# Design review of a minibinder against a sigma factor domain protein

The target is an RNA polymerase sigma factor 70 region 4 type 2 domain-containing protein from Eubacteriales.

Target sequence: MTYEEKKEWLRRYRKAAKLEKIKLEEVERYRTDAEHITQVLSPVPGGAGDGQALPRSVERIADAMQAANAQVMECQRICKEILSVMNQTVDIQDYEILYLRYIGDKKWEQIAVKMGMDVSRVYRRHKRAVKALDIPECQ

Starting binder sequence: MKELEEILDEEADEVFDLFEEEADNFSDEAEAEEDDPDSPVGGIYRLMDLFAKFYLAVKKELKK

Computed backbone of the complex, before any changes:
Amino acid sequence: MTYEEKKEWLRRYRKAAKLEKIKLEEVERYRTDAEHITQVLSPVPGGAGDGQALPRSVERIADAMQAANAQVMECQRICKEILSVMNQTVDIQDYEILYLRYIGDKKWEQIAVKMGMDVSRVYRRHKRAVKALDIPECQ
Amino acid sequence: MKELEEILDEEADEVFDLFEEEADNFSDEAEAEEDDPDSPVGGIYRLMDLFAKFYLAVKKELKK
């Protein structure tokens, strides 16, 4: 793997976590929509409501929840994979830089402040630490 | 105040991304000169640090 390929492999958690947030927001949106449908459904005989609106709404919530749960499990799997590879890093400060960057989703200046280093030093140590990682190249 | 800080953070993010992109374009041989501030890659790192110092100083004043 090249340095750029290793960075992209490490960014998988950030991407998966962003998708997880989107899927959880979709669940909440469908629950809000179901509340609206319940409010407009009339108990009066001969109402104008579609008798299938509530069953379809429940089905959409269930499907969205299943998709969100699958994404949460995928995020946990990806996180474990990345942490397993990062355990190759022996230097505690280099490990902390990698953790803050790829698990904590911190910006370079935030890492620099937390670690008491110049930004360029954080960036250079990060680059060398990533290049030193042995990431399994499946296939 | 909060909106101003968010604008500052967004612009700073773009500047840091450009520094990272420029630094990443150097070959391994060019990176051997990274400690020489007169080299192209060493100059990028020096500018990155100067920008970070300026940016963090401005953020500190905005939070007062």

Every structure and every effect on binding described here comes from computation, not experiment.

Trial 1. Variant M48I has lower predicted affinity than the starting design, which remains the baseline. In binder helix 3, M48 rests against target V119 and S120. Isoleucine keeps V119 but trades S120 for target Y123, which loses its contacts with binder A23 and D24. Binder F16 gains contacts, but the shorter, branched side chain probably seats the helices less well than flexible methionine.

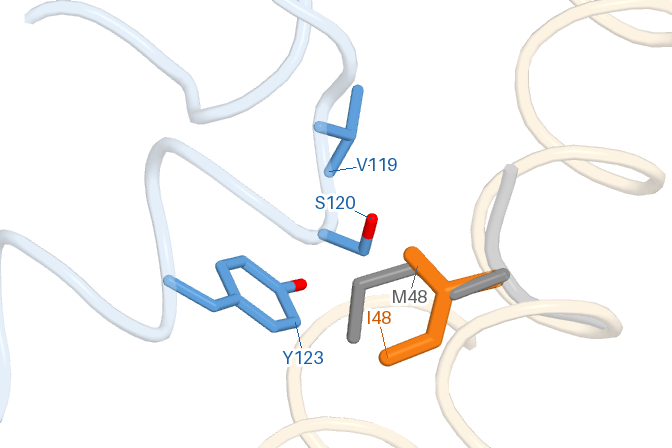
M48I beside target V119, S120 and Y123, with the old side chain gray, the new one orange and target residues blue. Each close-up shows one of several predicted models, with close polar atoms joined by dashes; the text follows the consensus of the predictions, so the two can differ.

Trial 2. The E20A/D35E variant's predicted affinity decreases. In helix 1, binder E20 forms salt bridges with target K7 and R101, hydrogen bonds to W108, and lies against W108 and Y123. Alanine retains only the Y123 contact. In the binder loop, D35E gives up a salt bridge to target R124. New salt bridges elsewhere do not appear to compensate, and either mutation could be responsible.

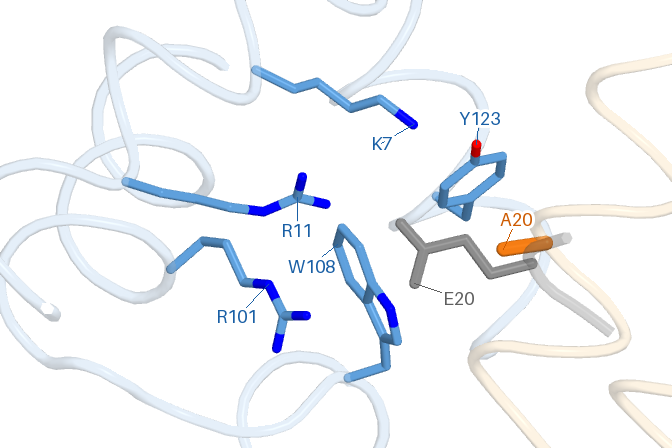
E20A with target K7, R11, R101, W108 and Y123.

Trial 3. The effect of A23D with D35Q on predicted binding is strongly detrimental. The variant cannot be placed reliably on the target, so its contacts are unknown. A23D puts a charge where helix 1 meets the ring of target Y123, while D35Q removes the charge that pairs with target R124. Both are plausible costs.

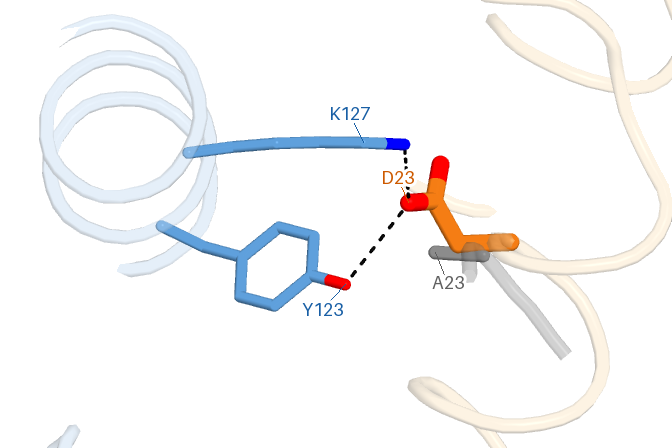
A23D with target Y123 and K127.

Trial 4. Introducing E20Q and D49Y is expected to lower binding sharply. No dependable complex emerges. In the baseline, D49 in binder helix 3 hydrogen bonds to target S120 and to the backbone of V119 and S120, as aspartate often does at the start of a helix. Tyrosine is probably too large for that role, and glutamine cannot reproduce binder E20's salt bridges. The two effects are not separated.

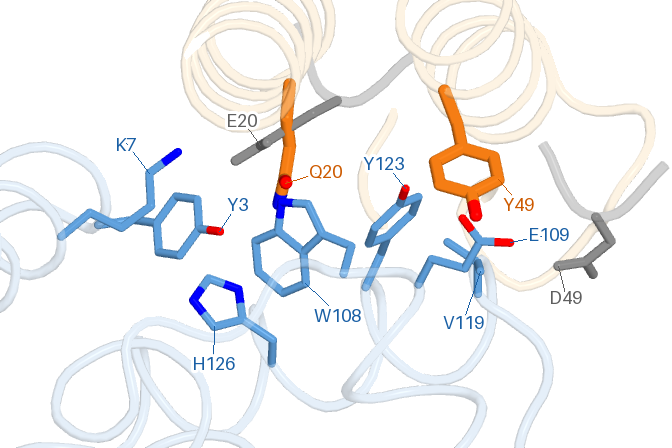
E20Q and D49Y with target Y3, K7, W108, E109, V119, Y123 and H126.

Trial 5. Modelled binding after E20D and E31Q deteriorates. The shorter binder D20 still touches target Y123 but pairs with K127, leaving K7, R101 and W108. In binder helix 2, Q31 loses the salt bridges that E31 makes with target K127 and K131. Position 20 may need glutamate's reach as well as its charge, although E31Q could also explain the decline.

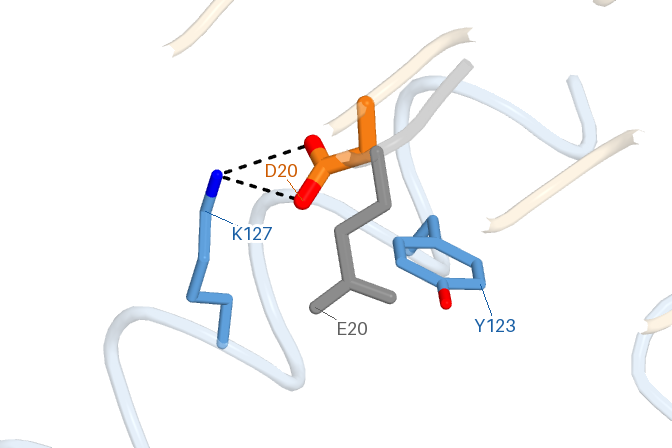
E20D with target Y123 and K127, the old binder laid onto the new pose.

Trial 6. Variant E34A has higher predicted affinity and becomes the baseline. This binder loop residue lies against target R124 both before and after, and the glutamate has no salt bridge to lose. Binder E31 now pairs with R124, and a backbone hydrogen bond links binder A23 to target K127, while binder D24 loses its bridge to K127. Removing a surplus acid may let the nearby acids pair more productively.

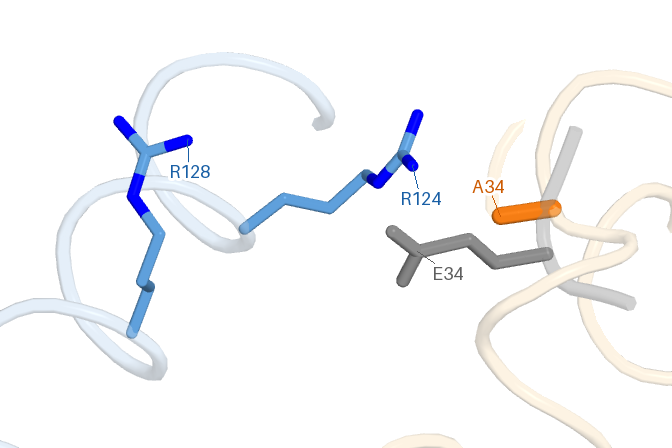
E34A with target R124 and R128.

Trial 7. The F16K/Y55V variant's computed affinity decreases steeply. Binder F16 in helix 1 and Y55 in helix 3 both lean on target E109 in the baseline, but the variant has no trustworthy placement. Lysine could in principle pair with E109, yet losing both aromatic rings probably costs more, at the interface or within the binder's own fold.

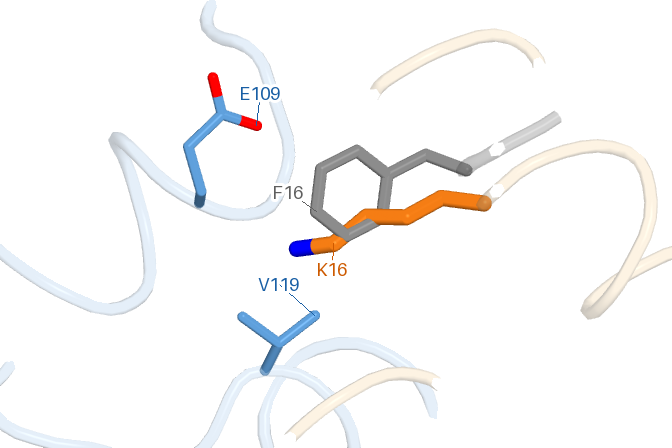
F16K with target E109 and V119, the variant laid onto the earlier design's pose.

Trial 8. The predicted effect of E31I with A34L is severely detrimental. The bound arrangement becomes uncertain. Isoleucine cannot keep binder E31's salt bridges to target R124 and K127, and leucine adds bulk where binder A34 meets R124. Large hydrophobic side chains seem poorly suited to this basic patch, though neither mutation is tested alone.

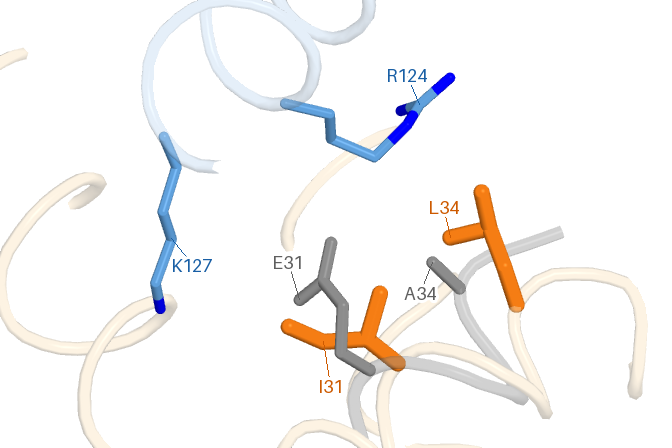
E31I and A34L with target R124 and K127.

Trial 9. Introducing A52V is predicted to lower binding greatly. Binder A52 in helix 3 sits directly against target V119, and the valine variant finds no convincing fit. The likely reason is that the surfaces approach too closely to admit a branched side chain. Valine also favors helices less than alanine does.

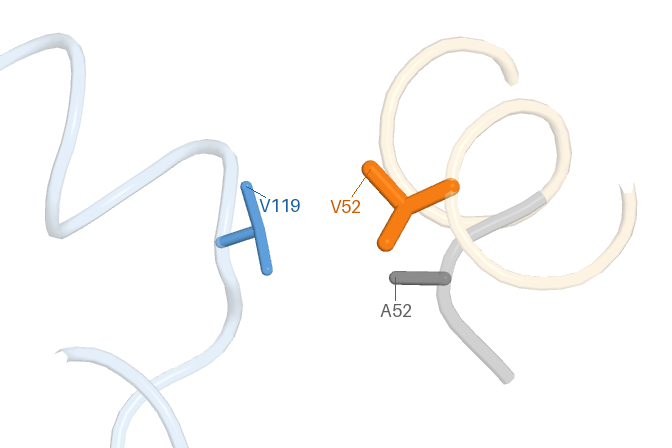
A52V with target V119.

Trial 10. Computed binding after M48F deteriorates badly. In this baseline, binder M48 fits among target V119, S120 and Y123, whereas the variant yields no reliable contacts. Together with M48I, this suggests that hydrophobicity is not enough and that the site prefers a slender, flexible chain to a branch or a rigid ring.

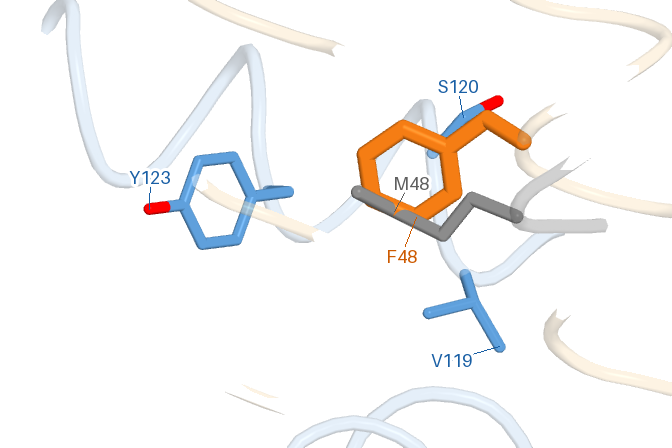
M48F with target V119, S120 and Y123.

Trial 11. Variant D35E has much lower predicted affinity than the baseline. Binder D35 forms a salt bridge with target R124, but E35 only grazes it. Target K127 also loses its links to binder A23 and E31 while regaining D24. Since the charge is unchanged, the extra methylene probably misplaces the carboxylate. This mutation may therefore have contributed to the decline in trial 2.

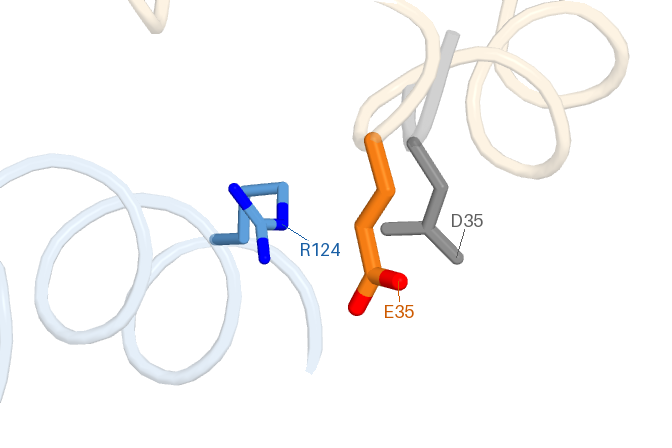
D35E with target R124.

Trial 12. The Y45Q variant's expected affinity decreases sharply. From helix 3, binder Y45 spreads across target S120, Y123 and R124. With glutamine, the model cannot settle on a complex, presumably because a narrow polar side chain cannot replace the ring's broad packing surface.

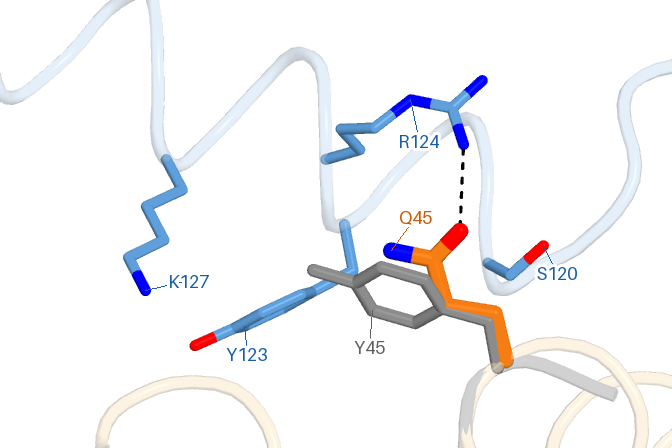
Y45Q with target S120, Y123, R124 and K127.

Trial 13. The effect of D49S on modelled binding is highly detrimental. The binder's position is left unresolved. Serine removes a possible repulsion from target D118, but it probably cannot reproduce the carboxylate's hydrogen bonds to target V119 and S120. That network appears to outweigh the nearby like charge, a reading that also fits D49Y in trial 4.

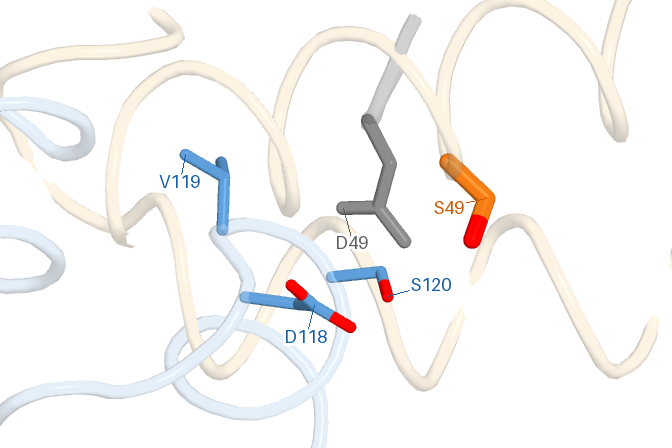
D49S with target D118, V119 and S120, the variant laid onto the earlier design's pose.

Trial 14. Introducing F16M and A23L is predicted to raise binding, and both helix 1 mutations join E34A in the baseline. Binder M16 keeps target E109 and also reaches W108. Binder L23 retains the backbone hydrogen bond with target K127 and offers Y123 a larger nonpolar surface. Elsewhere, binder D9, D24 and L56 gain contacts with target K107, K127 and E109, respectively, while binder Y45 loses target Y123 and binder M48 loses target S120. Better packing on the target's aromatic rings is a plausible cause, but neither mutation can take the credit alone.

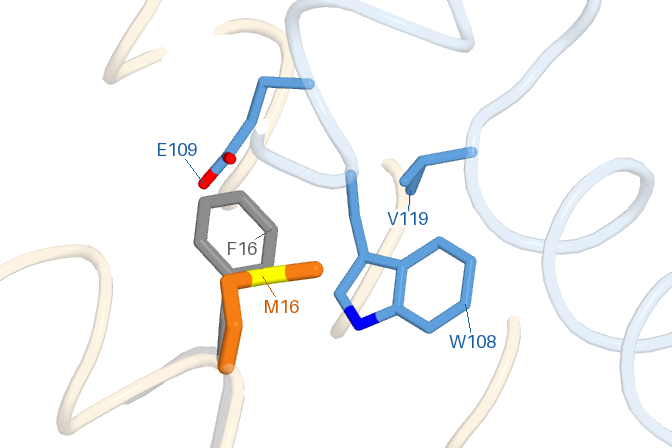
F16M with target W108, E109 and V119.

Trial 15. Predicted binding after A12K and K59R deteriorates severely. Binder A12 in helix 1 only brushes target E109, and binder K59 in helix 3 has no lasting target contact. The variant gives no credible complex, and these sparse baseline contacts do not explain so large a loss.

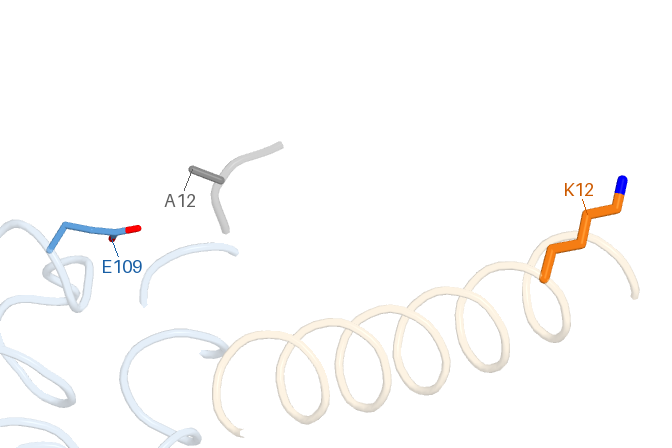
A12K with target E109, the variant laid onto the earlier design's pose.

Trial 16. Variant L50A has predicted affinity similar to the baseline's and is not carried forward. Neither leucine nor alanine at this helix 3 position engages the target consistently, which probably explains why it tolerates a change while its binder neighbors M48 and D49 are so sensitive.

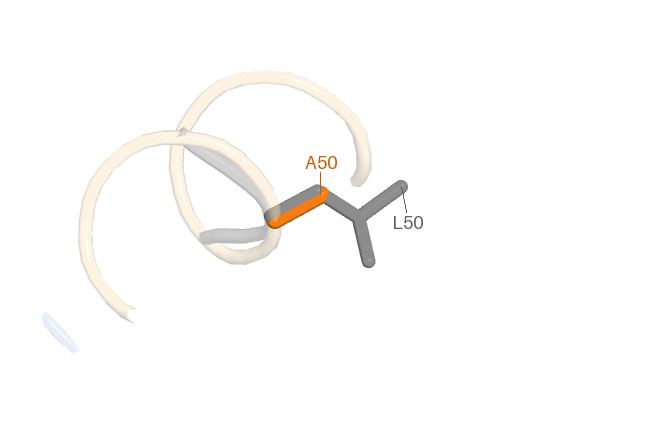
L50A, with no target residue close enough to be drawn.

Trial 17. The E22K/L56F variant's modelled affinity decreases. Binder position 22 in helix 1 makes no stable target contact with either side chain. In helix 3, F56 touches target E109 and V113 just as L56 does. However, binder M16 loses target W108 and E109, and binder D9 loses target K107, although binder Y45 regains target Y123. The larger ring may displace helix 1, but an effect of the charge reversal cannot be excluded.

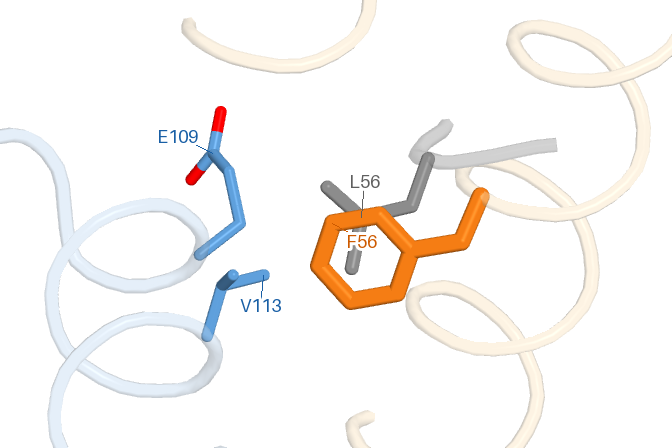
L56F with target E109 and V113.

The best design overall comes from trial 14 and carries F16M, A23L and E34A. Its predicted binding is far better than the starting design's, and its interface is modelled with confidence.

Final binder sequence: MKELEEILDEEADEVMDLFEEELDNFSDEAEAEADDPDSPVGGIYRLMDLFAKFYLAVKKELKK

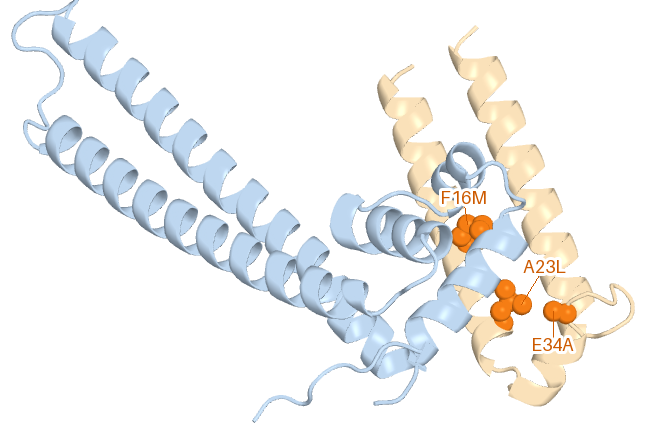
The whole final complex, with the target pale blue, the binder pale orange and the side chains changed by F16M, A23L and E34A as orange spheres.

The predictions favor a closely fitted nonpolar center surrounded by precisely placed acids. Against target V119, S120 and Y123, the binder does best with aromatic Y45, flexible M48 and small A52, while D49 hydrogen bonds to the start of that target helix. Single mutations support each of these preferences. Binder M16 and L23 are favored as a pair, giving nonpolar contact with target W108 and Y123.

At target R124, the predictions favor the short acid D35 and a small A34 in the binder loop. They also support keeping binder E31 at that patch and binder E20 beside target K7, R101 and W108, although that evidence comes only from paired mutations. Binder D13, D24 and D28 supply further salt bridges but are untested.

The predictions disfavor branching at binder position 48 or 52, a ring at 48, loss of the ring at 45, loss of the carboxylate at 49 and a longer acid at 35. Less certainly, they disfavor lysine at 12 or 16, aspartate at 23, large hydrophobic residues at 31 and 34, and extra bulk at 56. On this target, side-chain length and shape appear to matter even when charge or hydrophobicity is preserved.